# Fitting a nanobody to a polar helical surface

How does a protein grip a surface that water already serves well? This site on an HTH domain-containing protein from Pasteurellaceae is largely helical and rich in serine, threonine, glutamine and arginine, with a few hydrophobic side chains among them. A nanobody must cover the oily parts while compensating the polar groups for the water they lose.

Target sequence: MDNLKPNAEIYHNPSREYISRLLTELQQHMSTSQIAKRLGVNRSTIYNYLREETDQRFTPCPYAVQFTLEVLLKSLKD

Starting nanobody: EVQLVESGGGLVQAGGSLGLSCSASGLIFSDASMGWYRQAPGKQREFVARILEPGITLYADTVKGRFTISRDNAKNTVYLQMNSLKPEDTAVYYCSSVSDESGPYWGQGTLVTVSS

Predicted structure:
């Protein structure tokens, strides 16, 4: 991950496929609740990013949250 | 003490099916996010599937449509049904658990060999 300068117009990818890859890597190390606390969101909000896109509760992940996930994952790899 | 015990591994022909299970003890199973990972010789461990606390399932692209993860909270067990197996699926399969109060924990692994 080399997106050190955030830019939603270029980098925002709210697809369930992409967001789930970030979260599954984090979940090798952190619970869903721990991730939610680090993001400043409720655990249920994390679940809604990961539901099937046909589910009424599905919510596309905002770019600010995506970027924070990317930074958090980079910090665990350091 | 948390223990995760995988079973169901073995030798299977390409195109075949195999069911894995992982029994968990020493944790509040319904609070845990359960996962399957695999590691082939000389390669890094890779994500296979995860089932979150409310039953949301996530799959690696390489297994989507062929593998199904499920859980039985009454039996403290997570399952991985593997269909349409390929030689590339040959690996040691590991069960994992993460919850608010404990983890991450890993099982010792079960070997799956898919012959061509």
């Amino acid at each position: 991950m080399d997106n050190l300068k955030p830019n939603a117009e270029i980098y925002h990818n709210p697809s369930r496929e992409y967001i789930s890859r970030l979260l599954t890597e984090l979940q090798q190390h952190m619970s869903t609740s721990q991730i939610a606390k680090r993001l400043g969101v409720n655990r249920s909000t994390i679940y809604n990013y990961l539901r099937e896109e046909t589910d009424q509760r599905f919510t596309p992940c905002p770019y600010a949250v995506q970027f924070t996930l990317e930074v958090l994952l980079k910090s665990l790899k350091d | 003490e948390v223990q995760l015990v995988e079973s169901g591994g073995g030798l299977v022909q390409a195109g075949g099916s195999l069911g894995l299970s992982c029994s968990a003890s020493g944790l509040i199973f319904s609070d845990a996010s359960m996962g399957w990972y695999r590691q082939a010789p000389g390669k890094q461990r890779e994500f296979v599937a995860r089932i979150l606390e409310p039953g949301i399932t996530l799959y690696a692209d390489t297994v989507k449509g062929r593998f199904t993860i499920s859980r039985d909270n009454a039996k403290n067990t997570v399952y991985l049904q593997m269909n349409s197996l390929k030689p590339e699926d040959t690996a040691v399969y590991y069960c994992s658990s993460v919850s608010d109060e404990s983890g991450p924990y890993w099982g010792q692994g079960t070997l799956v060999t898919v012959s061509s």

All structures and binding outcomes here are computed, and none comes from experiment. Residues are numbered sequentially along each chain, without an antibody numbering scheme. Each variant is made from the current lead, initially the starting nanobody, and its substitutions carry forward only if predicted binding improves.

## 1. P54G+D100A

The binder's P54, in CDR2, rests against target Y47. Its D100, in CDR3, hydrogen-bonds to target S31 and S33 and forms a salt bridge with R43. Is P54G+D100A a tighter or a looser binder than the current lead?

Much looser, by prediction, with no reliable bound arrangement. Lost packing and lost polar contacts could each be responsible.

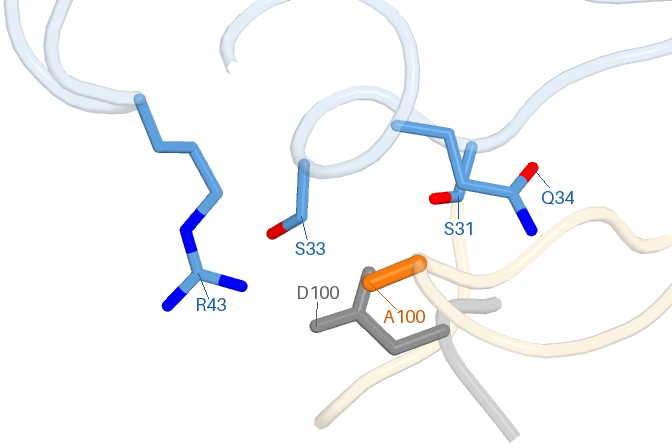
D100A is overlaid on the earlier design's pose, with the old side chain gray, the new one orange, and target S31, S33, Q34 and R43 blue. Only one of the repeated predictions is pictured each time, with dashes for its possible hydrogen bonds; the discussion ignores those that don't recur across predictions.

## 2. V98P

In CDR3, V98 lies against target M30 and S31. Would V98P bind less well?

Yes, it is predicted to, and its placement becomes uncertain. Proline restricts the backbone and removes an amide hydrogen, which may distort the loop.

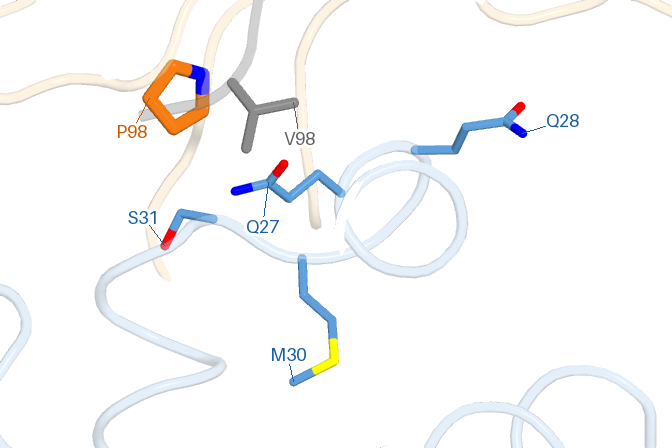
V98P appears beside target Q27, Q28, M30 and S31.

## 3. V98S

Serine puts a small polar group where that valine meets target M30 and S31. What does V98S do to affinity?

Nothing discernible in the prediction, so valine stays. S98 touches target S31 but not M30. Binder D100 now bonds to target S31 through backbone, and binder W106 gains contact with target Q28. A hydrophobic side chain seems dispensable here.

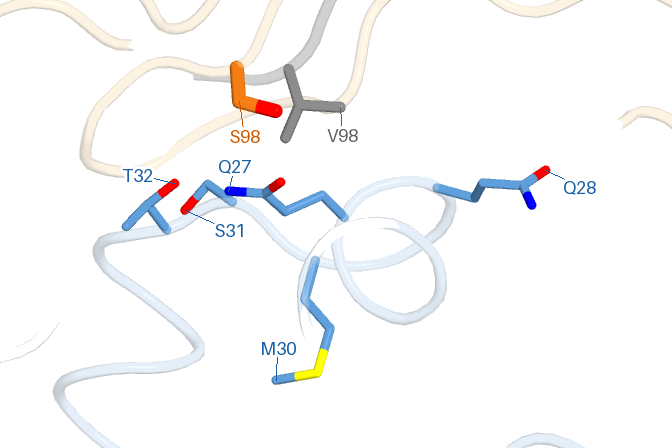
V98S is shown with target Q28, M30, S31 and T32.

## 4. V98W

Tryptophan brings a broad aromatic ring to valine's place beside target M30 and S31. Does V98W bind more tightly or more loosely?

More loosely, as modelled, and no dependable complex emerges. The ring probably lacks room.

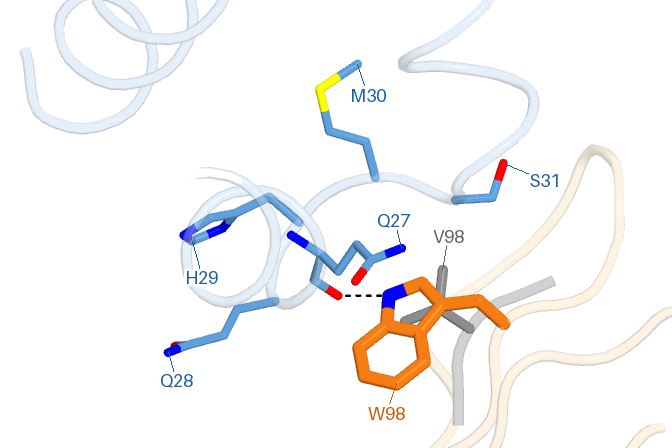
V98W is drawn near target Q27, Q28, H29, M30 and S31.

## 5. D100Y

Return to the binder's D100, partner of target S31, S33 and R43. Would D100Y weaken binding?

Yes, predicted binding falls, and the nanobody has no clear position. Tyrosine's distant hydroxyl is presumably a poor substitute for a compact carboxylate among these polar groups.

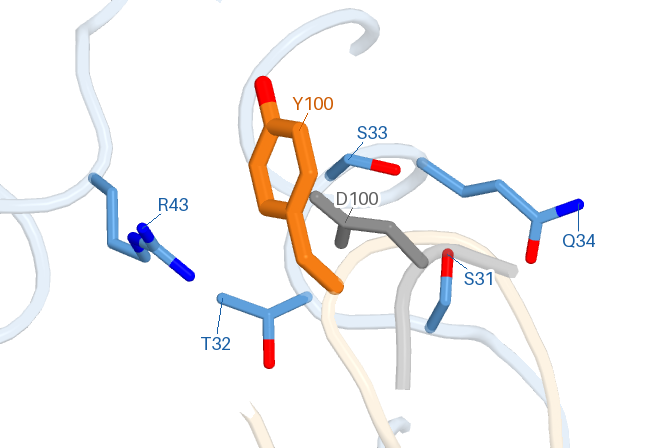
D100Y is shown with target S31, S33, Q34 and R43.

## 6. V98Y

Tyrosine offers both a ring and a hydroxyl where binder V98 contacts target M30 and S31. How does V98Y affect affinity?

Predicted affinity drops sharply, leaving no trustworthy pose. Crowding is again plausible, though size alone cannot explain why tyrosine fares worse than tryptophan.

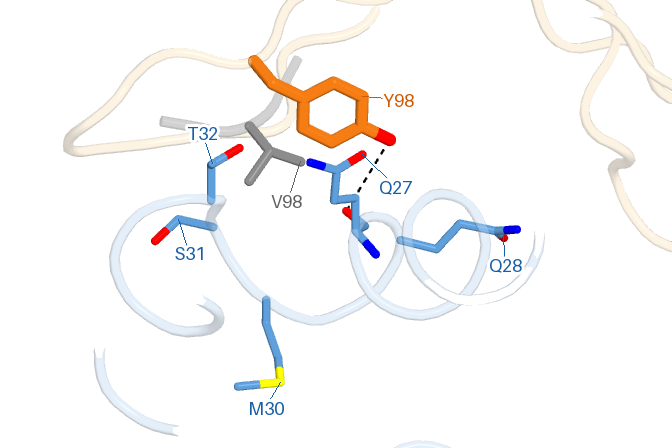
V98Y appears near target Q27, M30, S31 and T32.

## 7. L52I

In CDR2, L52 leans on target Y47. Is its isomer, in L52I, a tighter or a looser fit?

Binding is predicted to be far looser, and the docking is unresolved. Since size and hydrophobicity hardly change, branching next to the backbone is the likely difficulty.

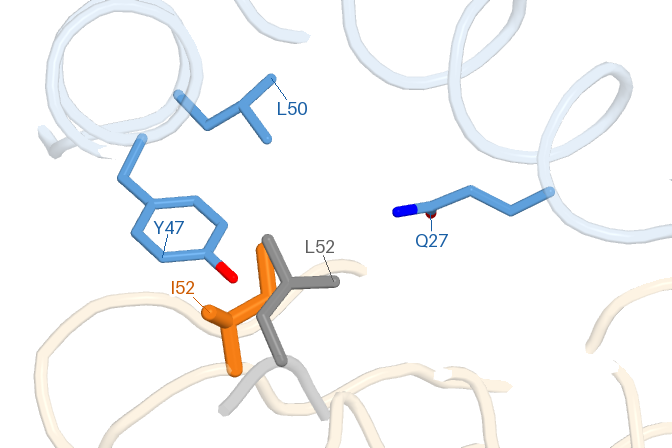
L52I is drawn with target Q27, Y47 and L50.

## 8. E53N

The neighboring binder residue, E53, lies against target Y47 and hydrogen-bonds to it. Would E53N bind less well?

Yes, far less well in the prediction, which finds no convincing arrangement. Asparagine is shorter and neutral, so it may lack the reach or charge to hold the tyrosine hydroxyl.

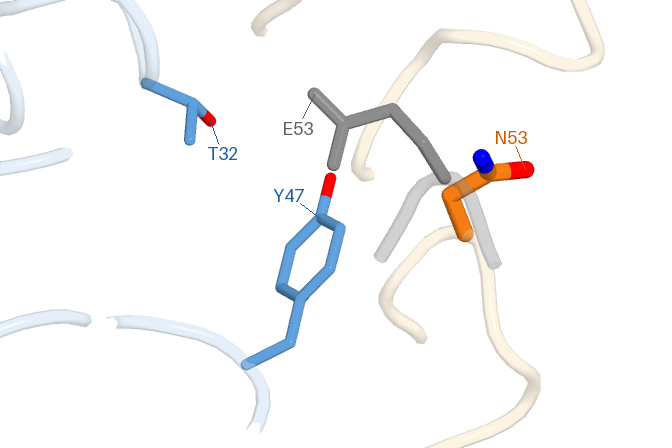
E53N appears beside target T32 and Y47.

## 9. L52Y+E53D

Now both of these CDR2 partners of target Y47 change. What effect does L52Y+E53D have on affinity?

Computed affinity decreases, although the complex remains defined. Y52 hydrogen-bonds to target Q27 and touches Q27, Y47 and L50, while D53 keeps the bond to target Y47 but loses the packing. Farther away, binder D100 and W106 gain packing, but V98 leaves target M30 and D100 loses its bond to target S31. The losses may outweigh the gains, and neither substitution can be blamed alone.

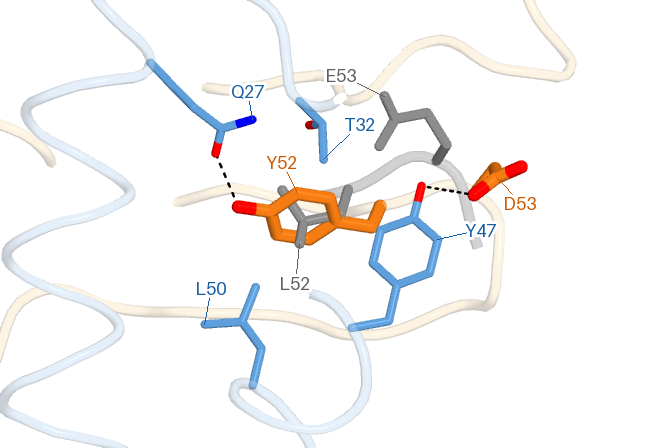
L52Y+E53D is shown with target Q27, T32, Y47 and L50.

## 10. S99V+D100T

In CDR3, S99 only grazes target S31, while D100 engages target S31, S33 and R43. Does S99V+D100T tighten or loosen binding?

It loosens predicted binding. V99 remains marginal. T100 makes backbone hydrogen bonds with target S31 and S33, and both touches and hydrogen-bonds to R43. Binder L58 also loses target L50. A neutral hydroxyl may serve less well than a carboxylate, but the valine could contribute too.

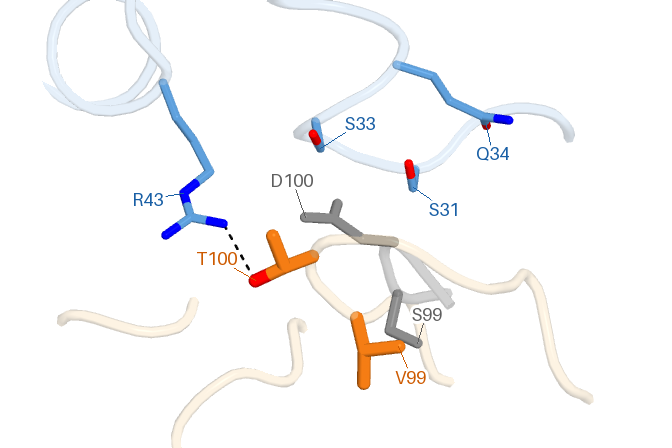
S99V+D100T is drawn near target S31, S33, Q34 and R43.

## 11. S33A

The binder has its own S33, in CDR1, which just brushes target Q27. Would S33A bind less well?

Yes, weaker binding is expected. A33 makes no lasting target contact, although binder R50 gains a hydrogen bond to the backbone of target T24. These contacts do not explain the decline.

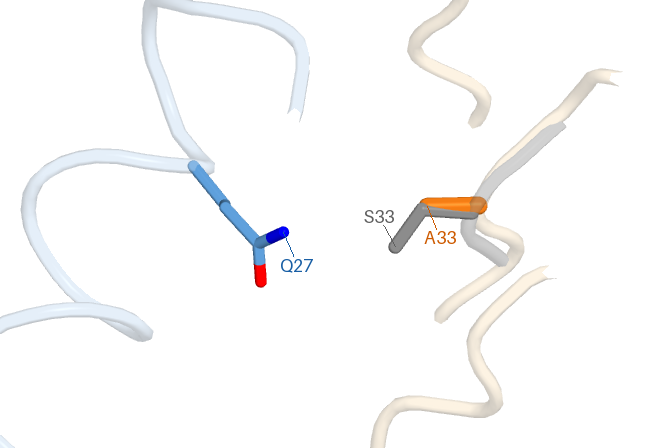
The binder's S33A appears beside target Q27.

## 12. P54W+D100L

Binder P54 meets target Y47, and D100 meets target S31, S33 and R43. What happens to affinity with the more hydrophobic P54W+D100L?

It falls steeply in the prediction, and the binding geometry is uncertain. Leucine's side chain cannot replace aspartate's polar bonds and tryptophan may be too large, but their effects cannot be separated.

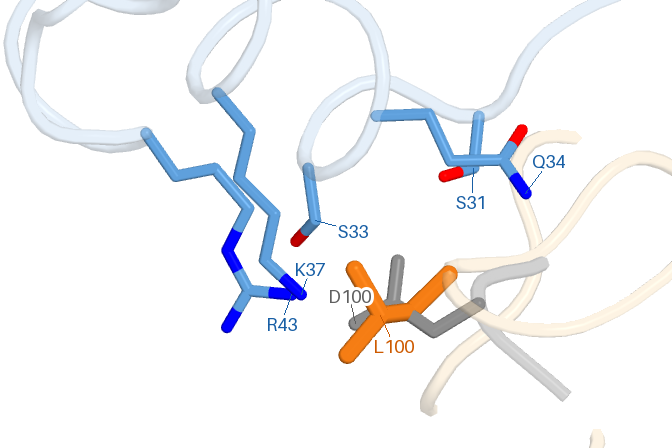
D100L is overlaid on the earlier design's pose near target S31, S33, K37 and R43.

## 13. P54V

This time the CDR2 proline against target Y47 changes alone. Is P54V a tighter or a looser binder?

Tighter, by prediction, and it becomes the current lead. V54 still rests on target Y47, so no new partner explains the gain. Valine may fit the ring better or let the loop relax.

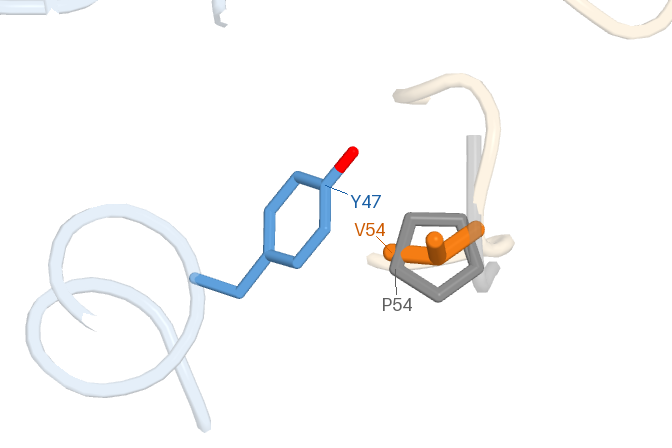
P54V is shown with target Y47.

## 14. L52K

Lysine brings a flexible, charged chain to where binder L52 contacts target Y47. Would L52K bind less well than the current lead?

Yes, the predicted loss is large, and no pose is credible. Burying a charge in leucine's place is probably costly.

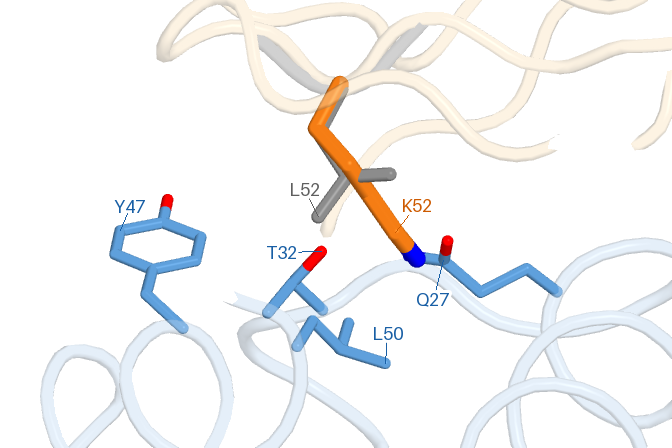
L52K is overlaid on the earlier design's pose near target Q27, T32, Y47 and L50.

## 15. V54I+P104S

Binder V54 sits against target Y47, while P104, in CDR3, only skims target Q28 and H29 in the current lead. How does V54I+P104S change affinity?

Predicted affinity increases, and both substitutions carry forward. I54 stays on target Y47, and S104 hydrogen-bonds to the backbone of target Q28. Binder V98 gains target Q27, while I56 loses target R51. Either fuller packing or the new bond could account for the improvement.

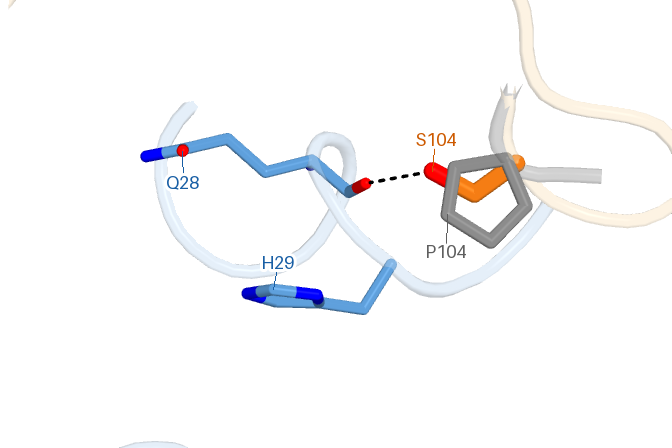
P104S appears beside target Q28 and H29.

## 16. E53V+D100K

Binder E53 now hydrogen-bonds to target T32 and Y47 while lying against the ring, and D100 bonds to target S31 and S33. Does E53V+D100K bind more tightly or more loosely?

Far more loosely, as computed, without a settled position. Valine cannot make glutamate's bonds, and lysine may be repelled by target K37 and R43. Either could be decisive.

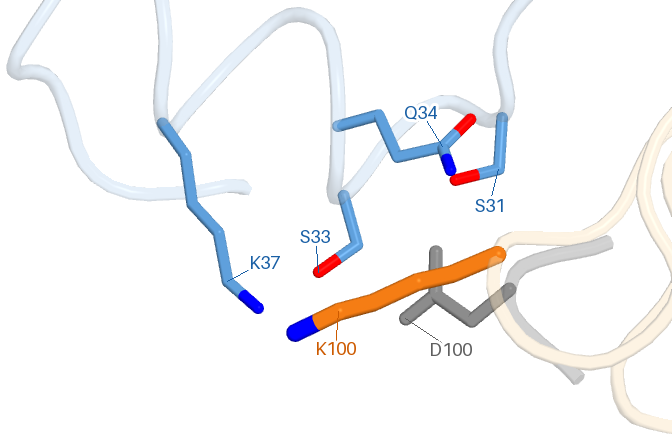
D100K is overlaid on the earlier design's pose near target S31, S33, Q34 and K37.

## 17. L58Q

In CDR2, L58 nestles against target S20 and L50. Would L58Q bind less well?

No, it is predicted to bind better, and it is kept. Q58 hydrogen-bonds to target S20, T24 and Q27 while still touching L50. Binder I56 regains target R51, although binder S33 and V98 lose their contacts with target Q27, and S104 loses its bond to target Q28. Glutamine probably suits this mixed patch because its amide satisfies polar groups while its carbon chain preserves packing.

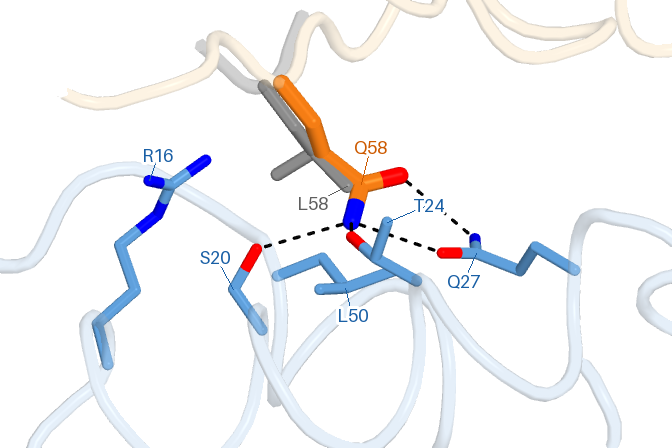
L58Q is drawn with target R16, S20, T24, Q27 and L50.

## What this target wants

The best design carries P54I+L58Q+P104S. It is predicted to bind far better than the starting nanobody, with a confidently modelled interface.

Final sequence: EVQLVESGGGLVQAGGSLGLSCSASGLIFSDASMGWYRQAPGKQREFVARILEIGITQYADTVKGRFTISRDNAKNTVYLQMNSLKPEDTAVYYCSSVSDESGSYWGQGTLVTVSS

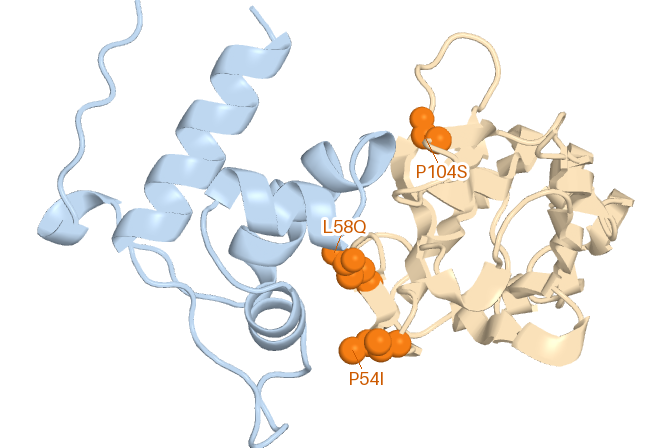
The final complex shows the target in pale blue, the binder in pale orange, and side chains changed from the start as orange spheres.

The predictions favor a CDR2 fitted closely around target Y47, with leucine at binder position 52, glutamate at 53, valine or isoleucine at 54, and the unchanged I56 alongside. At 58 they favor glutamine, reaching target S20, T24 and Q27. In CDR3 they favor a small residue at 98, valine or serine, and aspartate at 100, whose bond to target S31 survives in the final model although its salt bridge does not. Serine at 104 is compatible, but its own contribution is unresolved.

Untested binder positions complete the interface: Y37 and W106 meet target Q28, F47 meets T24, R50 meets Q27, T57 bonds to R16, and D61 pairs with R21 despite the nearby like charge of target E17.

The predictions disfavor proline or aromatic rings at binder position 98, isoleucine or lysine at 52, asparagine at 53, alanine at 33 and tyrosine at 100. More broadly, they favor keeping both E53 and D100, and matching each side chain's shape as well as its polarity to the patch it covers.